User: The target is acylphosphatase from Eubacteriales: MKRYYIIVEGRVQGVGFRYFVQSIAAGYGLTGWVRNLENGMVDMEVQGEDALIHKFMTAVRKGNHFIRVEDYSMKPIALGVDSKFKIKY

The starting minibinder is: HLSEKELEEARKEIEKKLKFGLKVFKVMAKREFPDGDIEEAKKFIKELEKRFKEALDESGLPEEEQEKYMKKFKEELKKLLKEYEEAVKKANQ

Folding the sequences together gives this model.
């Protein structure tokens, strides 16, 4: 069980990215949250099995027609208590 | 040897990565170092420098240009660290 703080840059706001992230996280049984930052980036906290978090990140980085992840930062953090993966506003 | 076009593309990519690293430090300073943990901030800067070095190693740029970009990145991070340290001092007054 691991938790990461992740920052993502690219075409990630106004393109359905947070819902895309939430869908993938839910599919892997991961918990945490994702939100838009005022500087145009997106940040998130993701918790679960370490192997599944890395699969999640691979899928997120792949994006889709509208979503393009150009760079990211991923840092381990302390475990938290979440029951689901939420979009924070 | 890279073509002039390939060199210019490599320079643009390195400048993007430099700017990304600076933005990441700014976000992390506000969020992950909230108690004024200057040592944790310095440790994170070393991680950012390491990743930037890896990007430079993969860039194909001449070594002299790589050294110039690394120096620039370190100088900019040093400025941001100084700003962070001053903000911590003010919070403790």
């Amino acid at each position: 069980m691991k938790r990461y703080y992740i920052i993502v840059e690219g075409r990630v706001q106004g393109v359905g990215f947070r819902y895309f992230v939430q869908s993938i996280a839910a599919g892997y049984g991961l918990t945490g949250w994702v939100r838009n930052l005022e500087n145009g980036m997106v940040d998130m906290e993701v918790q679960g099995e370490d192997a599944l978090i890395h699969k999640f990140m691979t899928a997120v980085r792949k994006g889709n027609h509208f979503i393009r992840v150009e760079d990211y930062s991923m840092k381990p953090i302390a475990l938290g208590v979440d029951s689901k993966f939420k979009i924070k506003y | 040897h890279l073509s002039e076009k390939e060199l210019e593309e490599a320079r643009k990519e390195i400048e993007k990565k430099l700017k990304f690293g600076l933005k990441v430090f700014k976000v992390m300073a506000k969020r992950e170092f909230p108690d004024g943990d200057i040592e944790e901030a310095k440790k994170f800067i070393k991680e950012l420098e390491k990743r930037f070095k890896e990007a430079l190693d993969e860039s194909g740029l001449p070594e002299e240009e790589q050294e110039k970009y690394m120096k620039k990145f370190k100088e900019e991070l040093k400025k941001l660290l100084k700003e962070y340290e001053e903000a911590v001092k003010k919070a403790n007054q």

Model: All structures and binding effects here are computed predictions, not measurements.

User: The binder's Val27, on helix 1, rests against the target's Tyr5, Ile7 and Leu37. Tighter or looser binding after V27I?

Model: Neither, really, in the prediction. Ile27 trades target Leu37 for Met41, while neighbouring binder residues lose contacts with the target's Tyr5, Ile7 and Trp33. Gains and losses may cancel, and the starting design remains the incumbent.

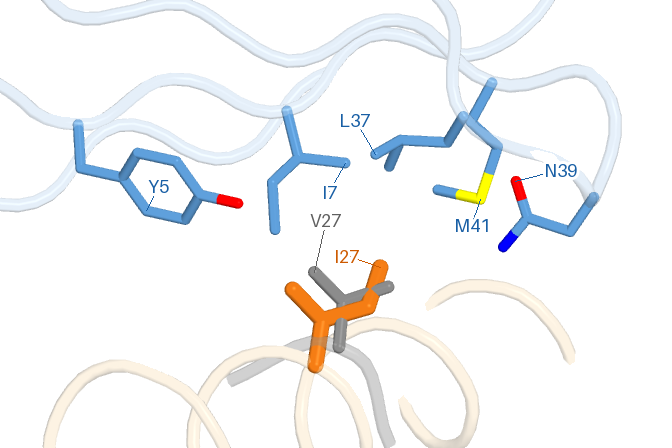
V27I, with the old side chain gray, the new one orange, and target Tyr5, Ile7, Leu37 and Met41 blue. Here and below, any dashes link polar atoms that lie close in one sampled model; some don't hold up in repeat predictions, and the text doesn't count them.

User: Binder Phe33 has no steady contact with the target, so if I introduce F33E, does binding go down?

Model: No, predicted binding goes up, and this mutant becomes the incumbent. Glu33 makes no lasting contact either. Binder Arg31 is no longer near target Arg35, which might ease repulsion, but some packing against target Trp33 and Tyr5 also goes. The contacts offer no clear explanation.

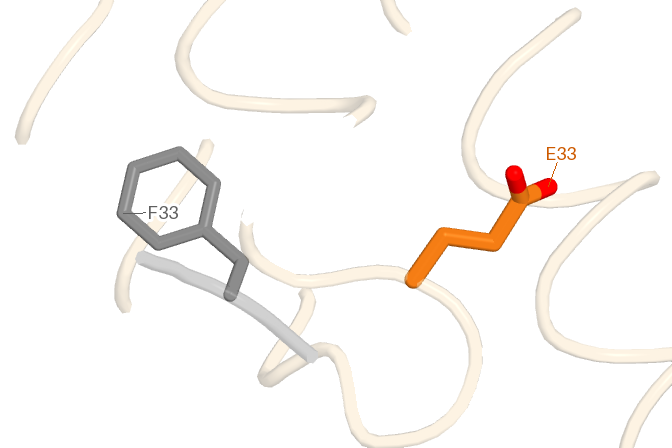
F33E, with the old binder laid onto the new pose and no target residue close enough to draw.

User: Binder Arg31 lies against target Tyr5 and forms a salt bridge with Glu45. Would ordering R31I give me a better binder than I have now?

Model: No, a far worse one is predicted. Ile31 still meets Tyr5 but cannot pair with Glu45, suggesting that packing alone is not enough here.

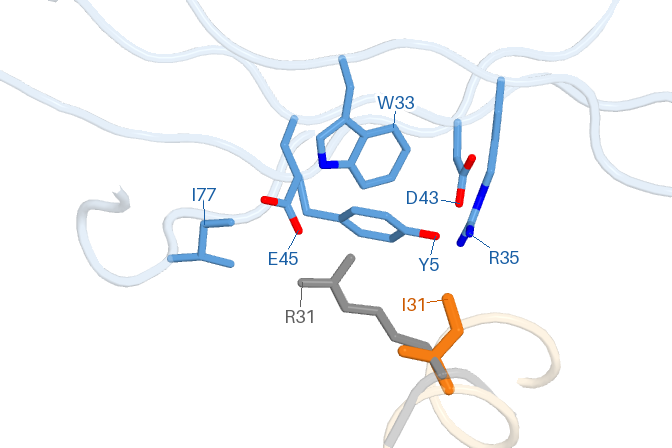
R31I beside target Tyr5, Trp33, Arg35 and Glu45.

User: Tighter or looser after R31A, which replaces that same arginine at target Tyr5 and Glu45?

Model: Much looser, as modelled. Ala31 only grazes Tyr5, and binder Met28 loses that ring too. A methyl group probably sacrifices both the charge pair and the reach needed for packing.

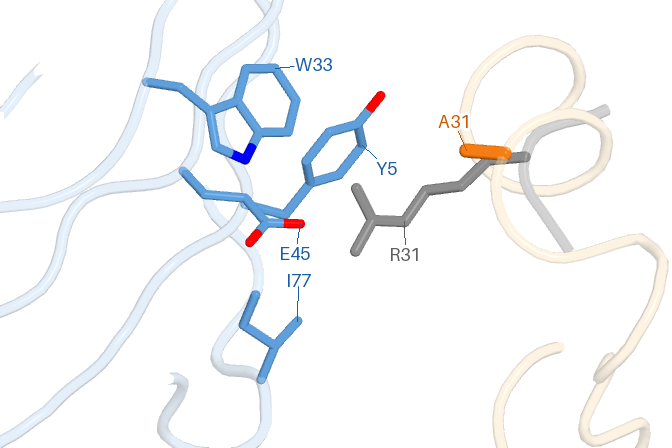
R31A with target Tyr5, Trp33, Glu45 and Ile77.

User: And if I introduce R31P at this contact with target Tyr5 and Glu45, does binding go down?

Model: Yes, predicted binding drops sharply. Pro31 has no stable target contact and may distort the helix, since proline lacks a backbone hydrogen bond donor. The likely common problem for these swaps is the missing salt bridge, and Arg31 stays.

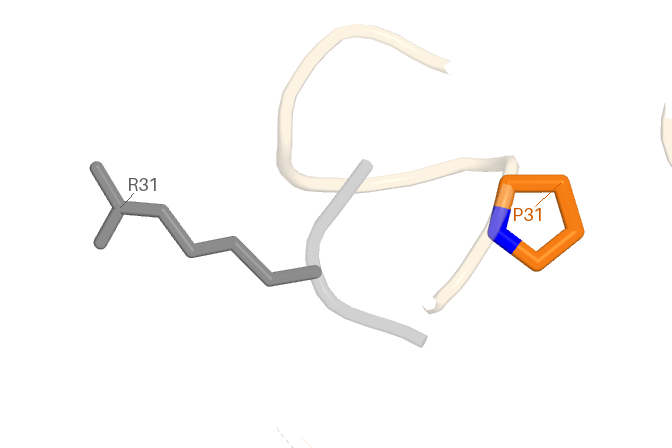
R31P, with the old binder superimposed on the new pose and no target residue within drawing range.

User: Binder Phe20, on helix 1, nestles among target Glu9, Met41, Asp71, Tyr72 and Ser73. Would ordering F20E give me a better binder?

Model: No, expect a far worse one. The mutant cannot be placed reliably, so its contacts are unknown. Plausibly, it loses a broad packing surface and puts a negative charge near two target acids.

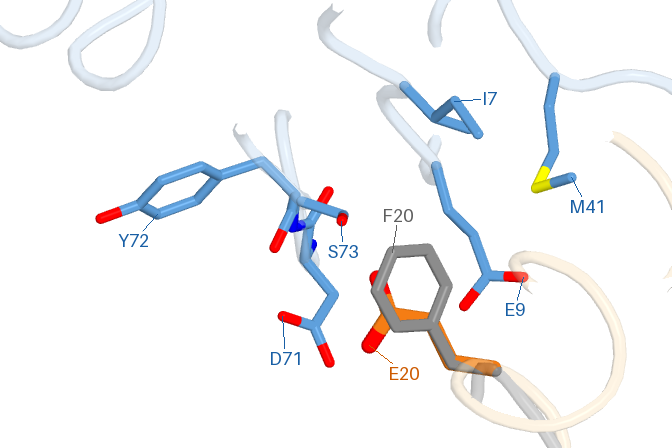
F20E laid onto the earlier design's pose, with target Glu9, Met41, Asp71 and Tyr72.

User: Binder Lys17 forms a salt bridge with target Asp71. Tighter or looser after K17A?

Model: Looser, by prediction. Ala17 hardly reaches Asp71, and the lost charge pair is the likely cost.

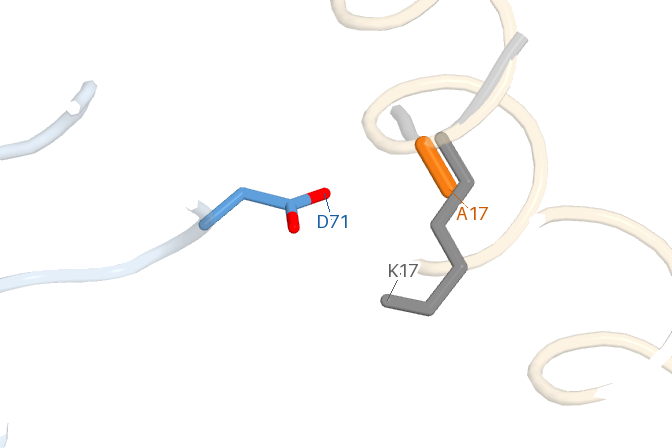
K17A next to target Asp71.

User: In the incumbent, which carries F33E, Val27 touches target Ile7 and Leu37. If I introduce V27I here, does binding go down?

Model: No, computed binding holds steady. Ile27 meets target Tyr5 and Ile7 but leaves Leu37, and binder Lys16 gains a salt bridge with target Glu70. These shifts seem to bring no net benefit, so the incumbent stands.

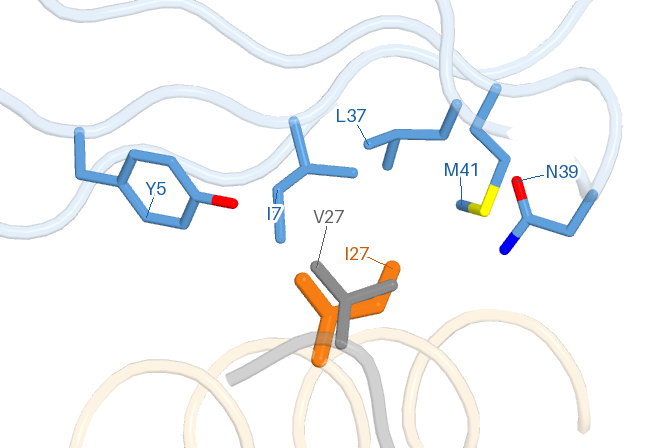
V27I among target Tyr5, Ile7, Leu37 and Met41.

User: Binder Met28 leans on target Tyr5 and Lys75. Would ordering M28V give me a better binder?

Model: Yes, a better binder is predicted, and M28V joins F33E in the incumbent. Val28 keeps both partners, and binder Val27 now reaches Tyr5. The shorter, less flexible side chain may let this helical turn settle against the target's strands.

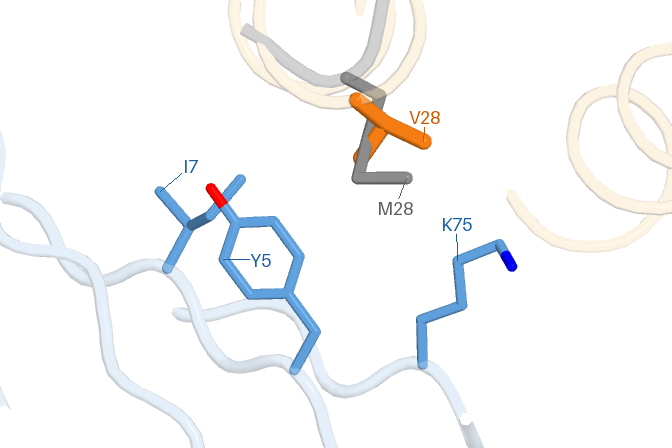
M28V with target Tyr5, Ile7 and Lys75.

User: Binder Val27 now contacts target Tyr5, Ile7 and Leu37, while binder Asp35, further along helix 1, has no steady target partner. Tighter or looser after V27I plus D35S?

Model: Tighter, in the prediction, and both swaps enter the incumbent. Ile27 keeps Tyr5 and Ile7 but loses Leu37, and Ser35 has no regular target contact, so the contacts don't explain the gain. V27I was neutral in earlier backgrounds, but without D35S alone, neither swap can take the credit.

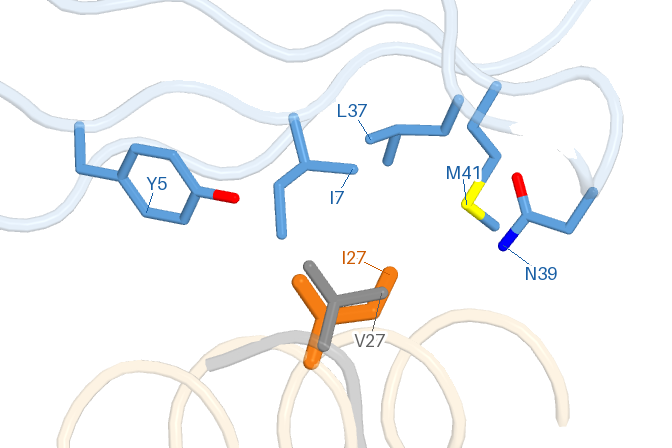
V27I near target Tyr5, Ile7, Leu37 and Met41.

User: Binder Lys17 pairs with target Asp71, and binder Phe20 covers the target patch around Met41 and Tyr72. If I introduce K17G and F20K together, does binding go down?

Model: Yes, it is predicted to drop steeply, with no trustworthy bound arrangement. The salt bridge partner and the ring are both removed, and glycine can loosen a helix, but this mutant cannot separate those possible causes.

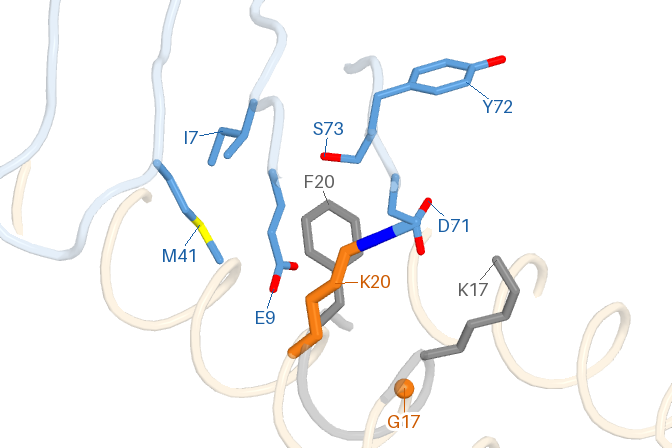
F20K and K17G with target Glu9, Met41, Asp71 and Tyr72.

User: Binder Tyr84, on helix 3, makes no persistent target contact. Would ordering Y84F give me a better binder?

Model: No, an equivalent one, as computed. Phe84 also stays off the interface, so the hydroxyl seems unimportant for binding. The incumbent keeps Tyr84.

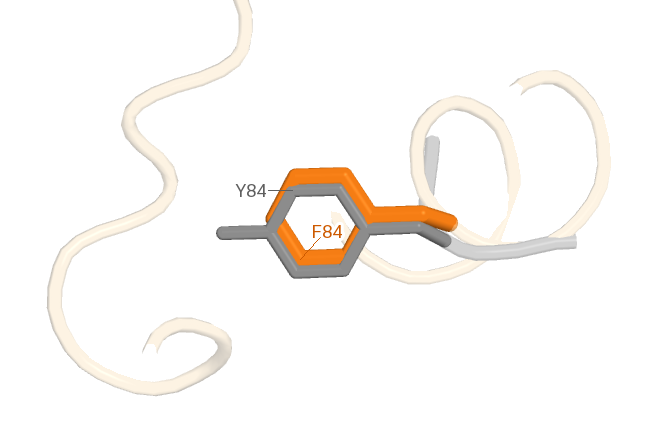
Y84F, with no target residue near enough to show.

User: Binder Val24 sits against target Ile7 and Ser73. Tighter or looser after V24D?

Model: Far looser, the prediction says, and the mutant's placement is uncertain. Burying a carboxylate against hydrophobic Ile7 would probably strip away its water with little compensation.

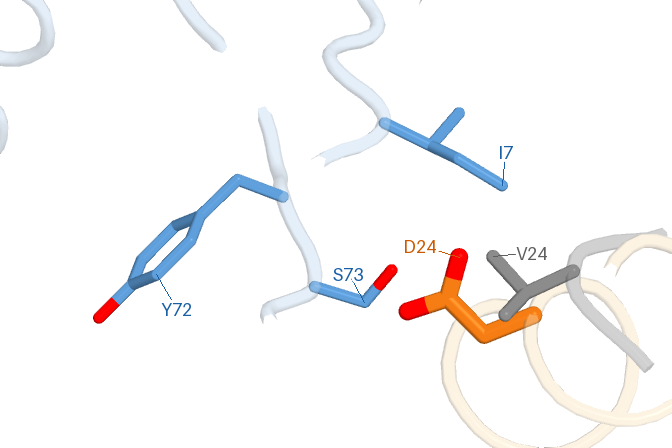
V24D beside target Ile7, Tyr72 and Ser73.

User: Binder Phe20 spans target Glu9, Met41 and Asp71 through Ser73, and binder Glu32 now pairs with target Lys75. If I introduce F20V and E32D, does binding go down?

Model: Yes, modelled binding falls a long way. Asp32 preserves the salt bridge, but Val20 reaches only Glu9, and binder Val24 loses Ser73. That suggests the missing ring is responsible, although neither swap is isolated.

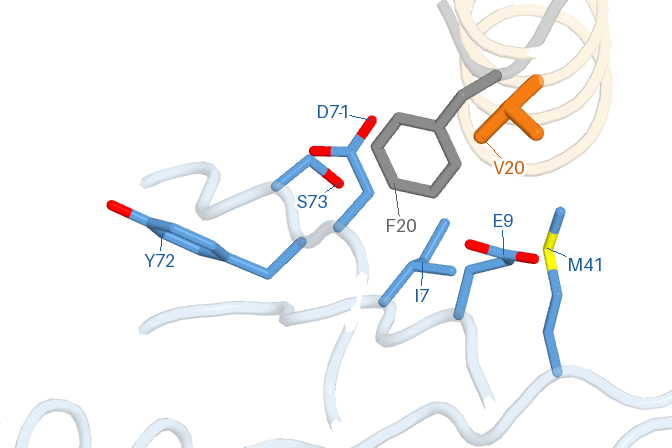
F20V with target Glu9, Met41, Asp71, Tyr72 and Ser73.

User: Back to binder Lys17 and its salt bridge with target Asp71. Would ordering K17E give me a better binder?

Model: No, a far worse one is expected, and no dependable pose emerges. Glutamate would presumably repel Asp71, which fits a heavier penalty for reversing the charge than for removing it with alanine.

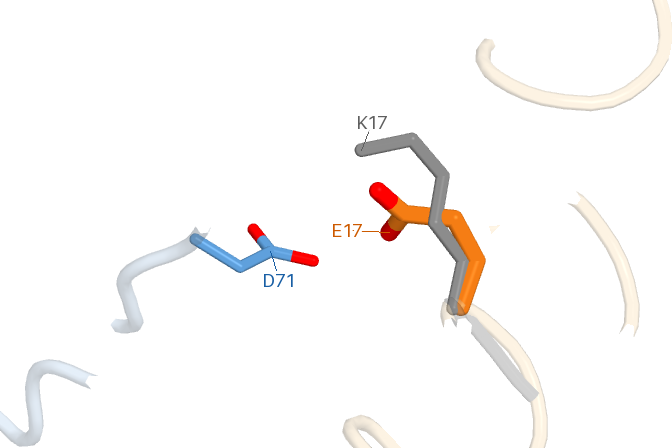
K17E laid onto the earlier design's pose, beside target Asp71.

User: Tighter or looser after F20K alone, replacing the binder's ring on the target patch around Met41 and Tyr72?

Model: Much looser, by prediction, with no convincing placement. Although target Glu9 and Asp71 offer opposite charges, a flexible lysine apparently cannot replace the ring's flat surface. This swap is damaging even without K17G.

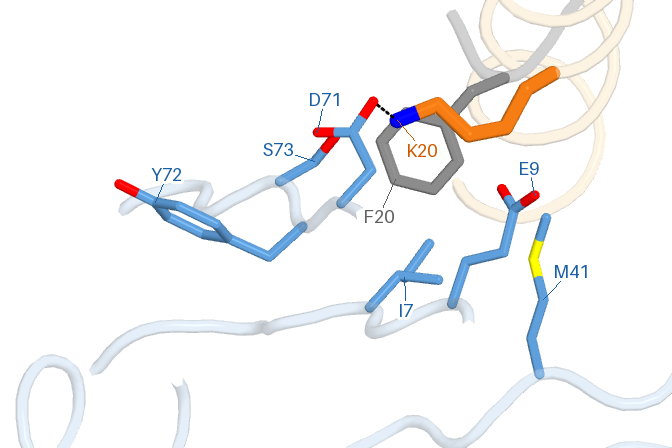
F20K among target Glu9, Met41, Asp71 and Tyr72.

User: So if I introduce F20N, where the ring touches that same patch, does binding go down?

Model: Yes, predicted binding drops heavily. Asn20 hydrogen bonds to target Glu9 and touches it and Met41, but leaves Asp71, Tyr72 and Ser73. Binder Lys17 gains a hydrogen bond to the target's Glu70 backbone. However, binder Val24 and Glu40 lose target Ser73 and Lys75, respectively, and binder Arg51 approaches the like-charged target Arg61. The new polar bonds seem a poor substitute for broad aromatic packing.

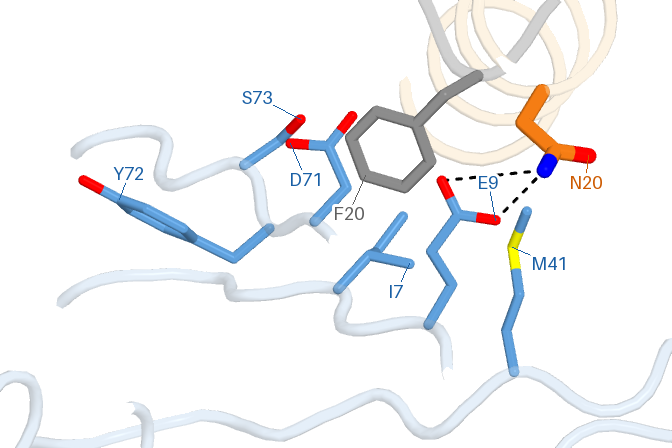
F20N with target Glu9, Met41, Asp71, Tyr72 and Ser73.

User: Which design comes out best, and what does this target want?

Model: The incumbent with V27I, M28V, F33E and D35S has a confidently modelled interface and is predicted to bind far better than the start: HLSEKELEEARKEIEKKLKFGLKVFKIVAKREEPSGDIEEAKKFIKELEKRFKEALDESGLPEEEQEKYMKKFKEELKKLLKEYEEAVKKANQ

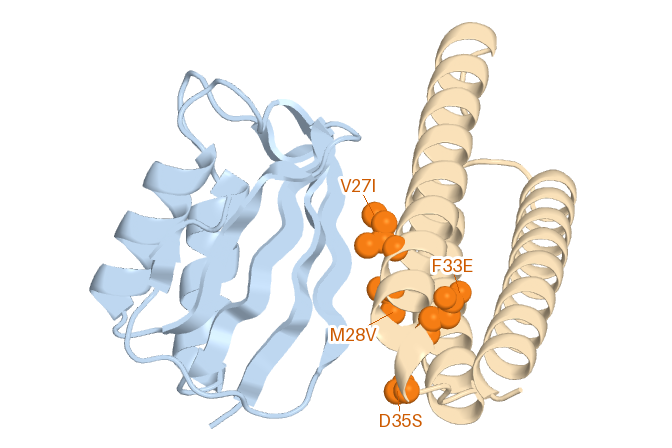
The whole final complex, with the target pale blue, the binder pale orange, and side chains that differ from the start as orange spheres.

The predictions favor a helix that lays a hydrophobic stripe across the target's strands. Binder Phe20 covers the patch around target Met41 and Tyr72, and binder Val24 supplies a small nonpolar contact with target Ile7. At binder position 27, valine and isoleucine both suit target Tyr5 and Ile7, while at 28 compact valine is preferred to methionine.

Around that stripe, they favor complementary charges, particularly binder Lys17 with target Asp71 and binder Arg31 with target Glu45. The final model also has binder Glu32, Glu40 and Phe44 around target Lys75, and binder Arg51 engaging target Asp71 and the Tyr72 backbone, though no mutant isolates their contributions.

The predictions argue against trading the binder's ring at 20 for a small, polar or charged side chain, putting an acid at 17 or 24, or giving up the positive charge at 17 or 31. Positions without direct target contact can still matter, as F33E suggests.